User: The target is a DUF4440 domain-containing protein from Heligmosomidae: METFYSSGNIDKLIEYYHPDAVSVDKGRNIAYGIQGIKQMYSKYFGAYGPTKFEVTDEKYQGTEDYLVLHCRCKMESKIQGAEDVRIVSIWKKHDGKWLVYHEEYSDAT

The starting binder is this nanobody: QVQLVESGGGLVQAGGSLRLSCAASGSSFSFPAAGWYRQAPGKERELVAAIFIDGITNYADSVKGRFTISRDNAKNTVYLQMNSLKPEDTAVYYCNFIRLRKMGFPLVLEDYWGKGTPVTVSS

Here is the predicted structure of the unmutated complex.
């Protein structure tokens, strides 16, 4: 499995996000908007390094302009080890593109 | 890679019917959403109908009651039944599938588009 984050590509990663997006790592961090999300990725890139990533148990709900996903994700980082999280992702259709509007991570216990 | 194969377009008299179909191949991915868009010459592409994996549908006001969208999840295929066709429905019709890209963060929704199938409705 390939690296989750590439060196020097944070500017491309933020293109997937709605300007008002919020990313929540429950009990650890909240990233508000583009600036907060850029800081989050800068931190995670250094802390996790190459990370293997497997999404399961996808359940979708949606309307014309919103899609909601609940899923489970198993991560394996050479630096941080294994993590098992639950994810809520919300995409909002904005100018014909699906942008990440909200994402939330919690421990899958 | 996902490939979309559209069919069912053509020339039809006003008041007639056509059925469009669009199959996604090259992957066994589950698609959260699929739909049909159309574009008439000199106009912007507009949504005609959308259908979500849970069965919820949305229609443009101009086609409500005349068009029906459906999907066969096992075949990764979406259909548009077009009844009571009007000259105003003349356009190139494009199918759209939405895939979840899950190779890392963020989780991303990706649009896939067909090449388009022309529909001409004559008076």
């Amino acid at each position: 499995m390939e690296t989750f984050y590439s060196s020097g590509n944070i500017d491309k990663l933020i293109e997937y996000y709605h300007p008002d997006a919020v990313s929540v790592d429950k009990g650890r961090n909240i990233a508000y908007g583009i600036q907060g999300i850029k800081q989050m990725y800068s931190k995670y890139f250094g802390a996790y390094g190459p990370t293997k990533f497997e999404v399961t148990d996808e359940k979708y709900q949606g309307t014309e302009d919103y899609l909601v996903l609940h899923c489970r994700c198993k991560m394996e980082s050479k630096i941080q080890g294994a993590e098992d999280v639950r994810i809520v992702s919300i995409w909002k259709k904005h100018d014909g593109k699906w942008l990440v509007y909200h994402e939330e991570y919690s421990d899958a216990t | 890679q996902v490939q979309l194969v559209e069919s069912g377009g053509g020339l039809v008299q006003a008041g007639g019917s056509l059925r469009l179909s669009c199959a996604a191949s090259g992957s066994s991915f589950s698609f959260p959403a699929a739909g049909w868009y159309r574009q008439a010459p000199g106009k912007e592409r507009e949504l005609v109908a959308a259908i979500f994996i849970d069965g919820i549908t949305n229609y443009a006001d101009s086609v409500k009651g005349r068009f029906t969208i459906s999907r066969d999840n096992a075949k990764n295929t979406v259909y548009l039944q077009m009844n009571s066709l009007k000259p105003e429905d003349t356009a190139v019709y494009y199918c759209n599938f939405i895939r979840l890209r899950k190779m890392g963060f963020p989780l991303v929704l990706e649009d896939y588009w067909g090449k388009g199938t022309p529909v001409t409705v004559s008076s």

Where do they meet?

Expert: The binder's CDR3 lies across a largely hydrophobic target surface that includes Tyr16, Phe53, Ile87, Trp91 and Trp98. CDR1 and CDR2 sit by the target's Tyr60 to Leu67 stretch. Numbering is sequential along each chain, not an antibody scheme. All structures and outcomes here are computed at the binding interface, not measured. Each variant mutates the reference, the best binder so far.

User: What does Ala33 to Arg do?

Expert: Ala33 only grazes target Leu67. The variant is a far better predicted binder and becomes the reference. Arginine hydrogen-bonds to the backbone of target Thr63 and Glu64, probably anchoring CDR1 across a gap alanine cannot span. Binder Asp111 also gains a salt bridge to target Lys93.

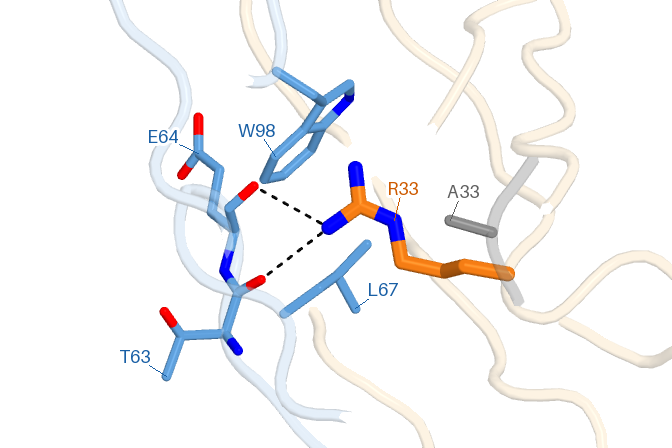
Ala33 to Arg near Thr63 and Glu64, with the old side chain gray, the new one orange and target residues blue. The close-ups each come from a single predicted structure, whose polar contacts are dashed; only those that persist from model to model count as bonds in the text.

User: And Phe105 to Tyr?

Expert: Phe105 nestles against target Phe53, Met75, Ile87 and Tyr105. Predicted affinity falls, so phenylalanine stays. Tyrosine reaches target Tyr41 and hydrogen-bonds to Glu103 but leaves Met75 and Ile87. The new bond may not repay burying a hydroxyl.

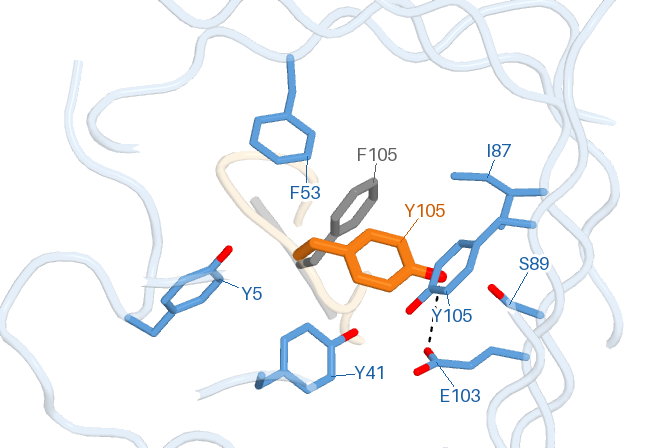
Phe105 to Tyr among target Tyr41, Phe53, Glu103 and Tyr105.

User: What about Val108 to Glu?

Expert: Val108 rests on target Tyr16. This variant underperforms badly in silico and is dropped. Glutamate keeps that contact but gains no charged partner, so the likely cost is pulling a carboxylate away from water.

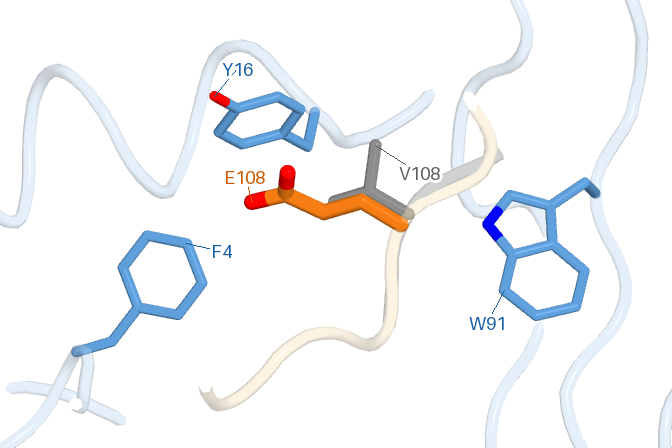
Val108 to Glu beside target Tyr16 and Trp91.

User: Suppose Asn58 to Leu, Lys102 to Gln and Pro106 to Ala come together?

Expert: Asn58 brushes target Gly62 and Thr63. Lys102 touches target Val55 and pairs with Glu58, while Pro106 contacts target Tyr16, Tyr17 and Val100. The variant scores above the reference and replaces it. Leu58 now meets target Thr63, Gln102 meets Phe53, and Ala106 meets Leu13. Binder Met103 also settles onto target Leu13 and Tyr16. Better seating of CDR3 may outweigh the lost salt bridge, but no single mutation can be credited.

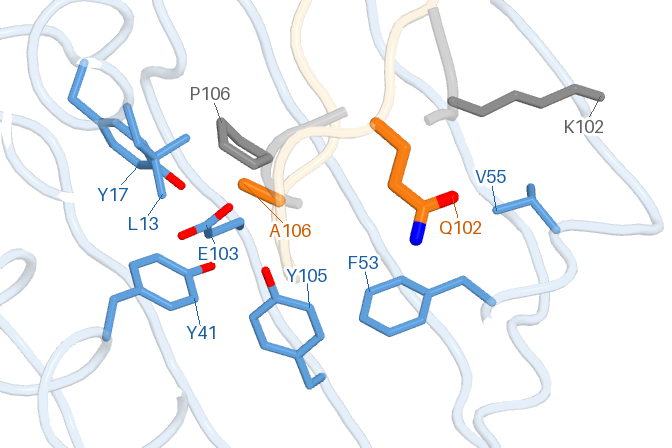
Pro106 to Ala and Lys102 to Gln near target Leu13, Tyr17 and Phe53.

User: How about Phe105 to Lys, Leu107 to Val and Leu109 to Phe?

Expert: Phe105 now occupies a pocket lined by target Tyr41, Tyr44, Phe45, Tyr48 and Phe53. Leu107 touches target Ile87 and makes a backbone hydrogen bond to Trp91; Leu109 lies on target Leu67, Trp91 and Trp98. Predicted affinity falls sharply, and the reference stands. Lys105 brings charge into the aromatic pocket, near the target's likewise positive Arg28. Val107 loses the backbone bond, and Phe109 loses target Trp98. Any of these could contribute.

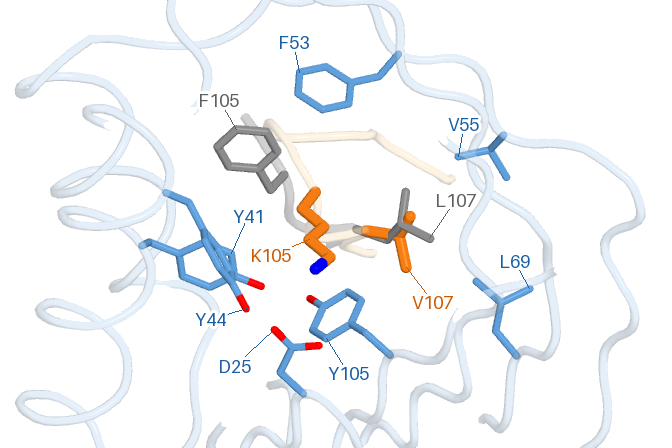
Phe105 to Lys and Leu107 to Val near target Tyr44, Phe53 and Val55.

User: What happens with Gln102 to Glu?

Expert: Gln102 leans on target Phe53. The variant scores level with the reference, which is kept. Glutamate touches target Phe53 and Val55, and its charge presumably stays within reach of water.

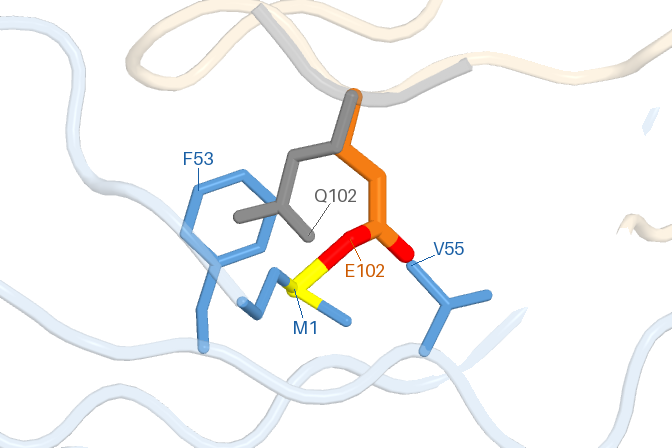
Gln102 to Glu beside target Phe53 and Val55.

User: And Leu58 to Asn with Gln102 to Ile and Met103 to Leu?

Expert: Leu58 contacts target Thr63, Gln102 contacts Phe53, and Met103 contacts Leu13 and Tyr16. This is a poorer predicted binder and is set aside. Ile102 and Leu103 keep those partners, whereas Asn58 only skims target Gly62. Losing the Thr63 contact is a plausible cause, though it is not isolated.

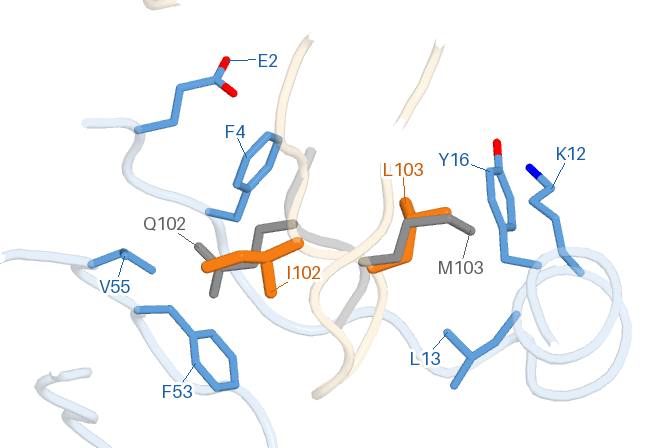
Met103 to Leu and Gln102 to Ile near target Leu13, Tyr16 and Phe53.

User: What does Met103 to Leu do alone?

Expert: Met103 sits on target Leu13 and Tyr16. Predicted affinity holds steady, so the reference is unchanged. Leucine covers the same hydrophobic patch and adds target Phe4. The previous decline therefore probably involves position 58, position 102 or both.

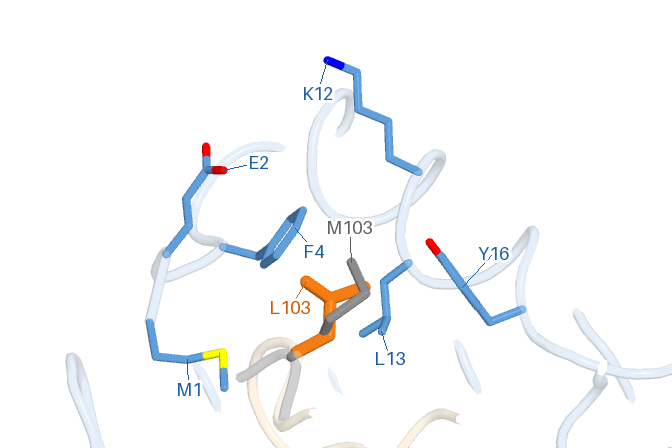
Met103 to Leu against target Phe4, Leu13 and Tyr16.

User: What about Pro32 to Val with Phe52 to Ala?

Expert: Pro32 touches target Tyr60, and Phe52 spreads over target Tyr60, Gln61, Gly62 and Leu67. The pair underperforms in silico and is not kept. Valine retains its partner, but alanine makes no lasting contact, so the missing ring is the likelier cause.

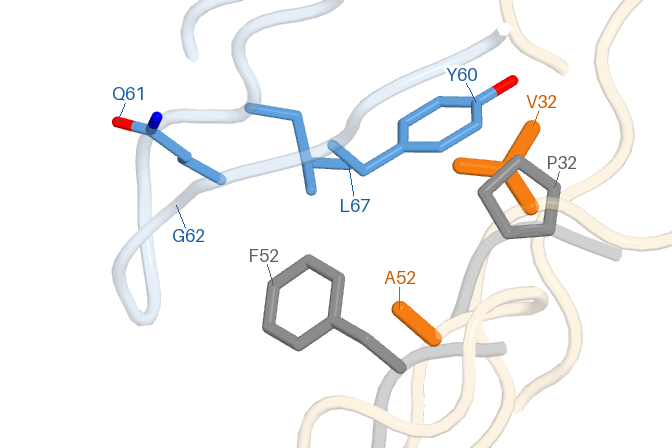
Phe52 to Ala and Pro32 to Val near target Tyr60, Gly62 and Leu67.

User: And Arg99 to Lys with Arg101 to Leu?

Expert: Arg99 has no stable target partner, and Arg101 merely grazes target Tyr16. The variant is a comparable predicted binder, so both arginines remain. Neither replacement engages the target, suggesting that these side chains contribute little.

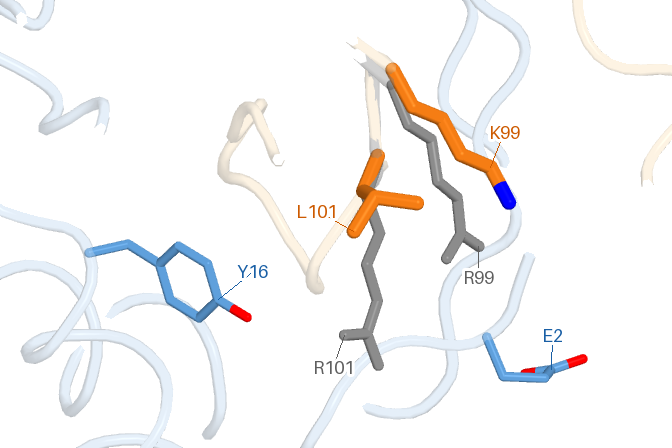
Arg101 to Leu and Arg99 to Lys, with target Glu2 and Tyr16.

User: How does Pro32 to Arg fare?

Expert: Pro32 rests against target Tyr60. Predicted affinity is about the same, and proline stays. Arg32 forms a salt bridge with target Glu58, but neighboring binder Arg33 loses its hydrogen bonds to the target backbone. The gain and loss may cancel.

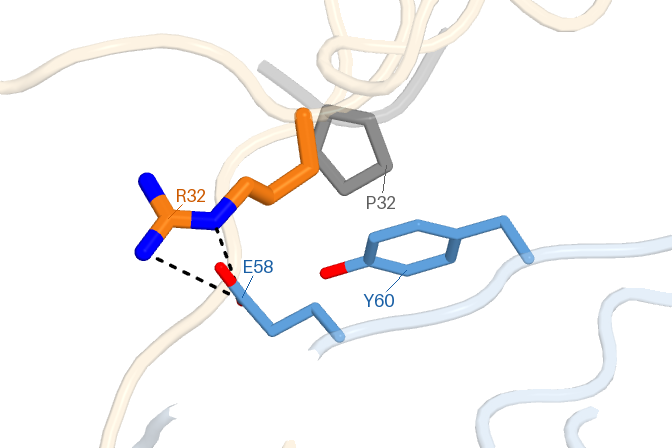
Pro32 to Arg beside target Glu58 and Tyr60.

User: What about Ile53 to Lys with Met103 to Leu?

Expert: Ile53 contacts target Tyr60; Met103 contacts target Leu13 and Tyr16. The variant outperforms the reference in silico and takes its place. Lys53 keeps Tyr60 and forms a salt bridge with target Glu58, this time with binder Arg33's bonds intact. Binder Asp54 also hydrogen-bonds to the target's Tyr60 backbone. Leu103 again adds target Phe4, but it is neutral alone, so lysine probably drives the gain.

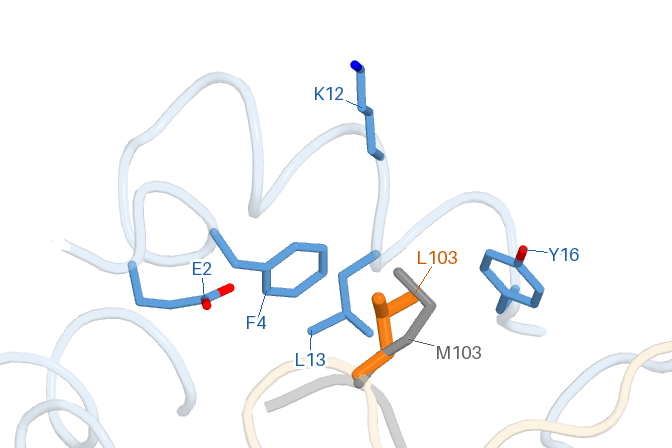
Met103 to Leu near target Phe4, Leu13 and Tyr16.

User: Then Leu103 to Ile?

Expert: Leu103 covers target Phe4, Leu13 and Tyr16. The variant scores on a par with the reference, and leucine is retained. Isoleucine gives up only Phe4, so that contact seems dispensable.

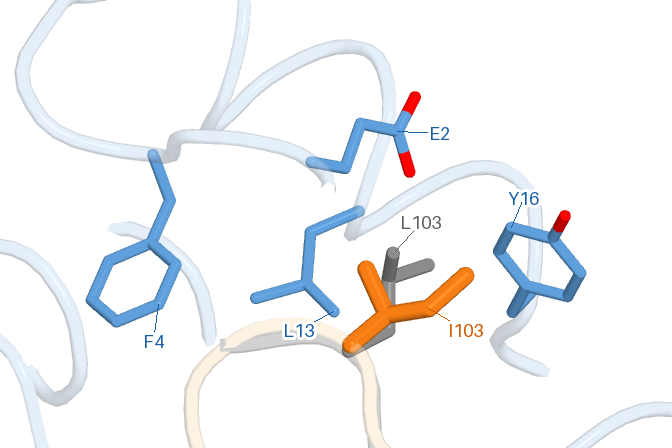
Leu103 to Ile near target Phe4, Leu13 and Tyr16.

User: And Phe52 to Trp?

Expert: Phe52 lies along target Tyr60 to Gly62 and against Leu67. The variant scores below the reference, so phenylalanine stays. Tryptophan trades target Leu67 for Thr63, and binder Lys53 fits less closely against target Glu58. The larger ring may sit awkwardly here.

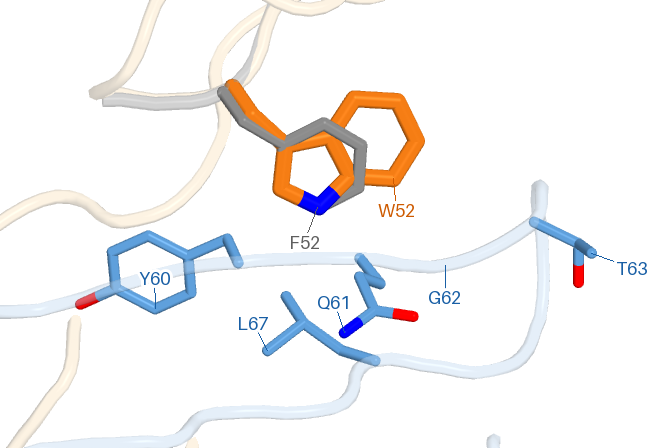
Phe52 to Trp along target Tyr60, Thr63 and Leu67.

User: What about Leu100 to Phe with Asp111 to Asn?

Expert: Leu100 touches target Trp91. Asp111 pairs with target Lys93 and hydrogen-bonds to Trp98. The result is a far poorer predicted binder and is discarded. Phe100 shifts to target Val55, while neutral Asn111 swaps its partners for the target's Gly96 backbone. Losing the charge pair and the Trp91 contact could both matter.

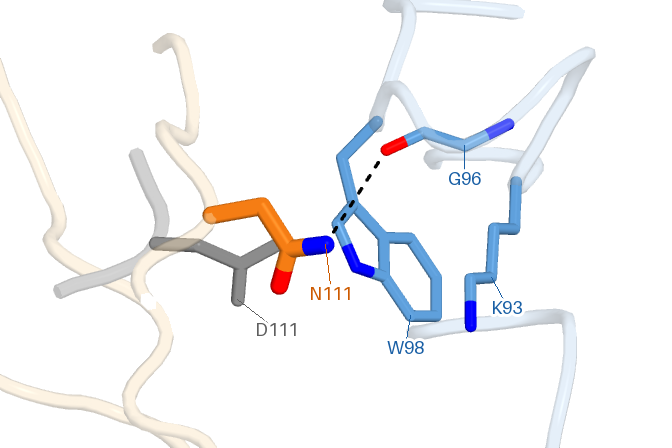
Asp111 to Asn near target Lys93, Gly96 and Trp98.

User: And Arg101 to Trp, Gly104 to Gln and Leu109 to Ile?

Expert: Arg101 skims target Tyr16, Gly104 skims Phe4 and Phe53, and Leu109 sits on target Leu67, Trp91 and Trp98. Predicted affinity is essentially unchanged, and the reference stands. Trp101 settles on target Tyr16, Gln104 hydrogen-bonds to the target backbone at Phe4 and Asn9, and Ile109 keeps leucine's partners. The contacts do not explain why these additions bring no gain.

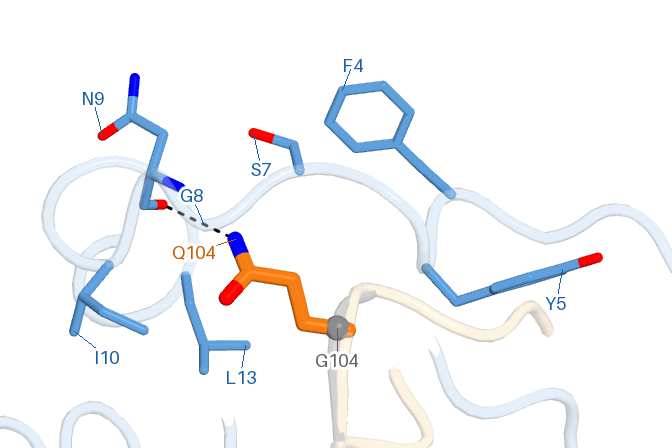
Gly104 to Gln near target Phe4, Asn9 and Leu13.

User: Which design is best overall?

Expert: It carries Ala33 to Arg, Ile53 to Lys, Asn58 to Leu, Lys102 to Gln, Met103 to Leu and Pro106 to Ala. It is a far better predicted binder than the start, with a confidently modelled interface.

Its sequence is: QVQLVESGGGLVQAGGSLRLSCAASGSSFSFPRAGWYRQAPGKERELVAAIFKDGITLYADSVKGRFTISRDNAKNTVYLQMNSLKPEDTAVYYCNFIRLRQLGFALVLEDYWGKGTPVTVSS

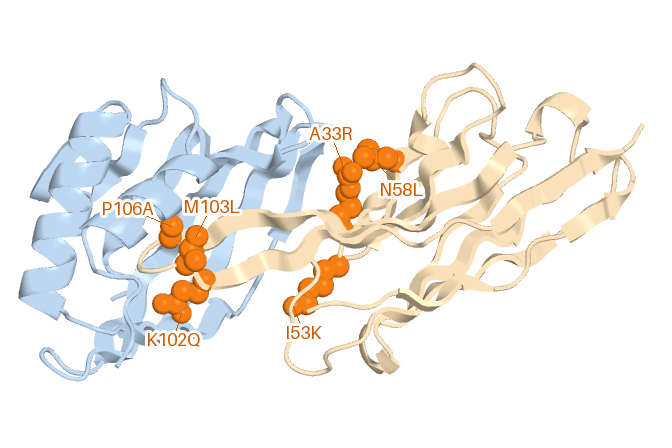
The final complex, with the target pale blue, the binder pale orange and mutated side chains as orange spheres.

User: So what does this target want from a binder?

Expert: The predictions favor a hydrophobic CDR3 with polar anchors around it. Binder Phe105 fills the target's aromatic pocket, Val108 rests on target Tyr16, and aliphatic side chains at 100, 107 and 109 gather around target Trp91. Binder position 103 accepts methionine, leucine or isoleucine. In CDR2, phenylalanine at 52 suits the surface by target Tyr60 and Leu67, and leucine may help at 58.

The favored anchors are binder Arg33 on the target's Thr63 and Glu64 backbone, Lys53 on target Glu58, and probably Asp111 on target Lys93. Binder positions 32, 99 and 101 appear tolerant.

The predictions argue against a hydroxyl at 105, a negative charge at 108 and tryptophan at 52. Less directly, from combined mutations, they disfavor lysine at 105, alanine at 52 and neutralizing Asp111. A new polar bond appears to offer little when it displaces contacts already in place.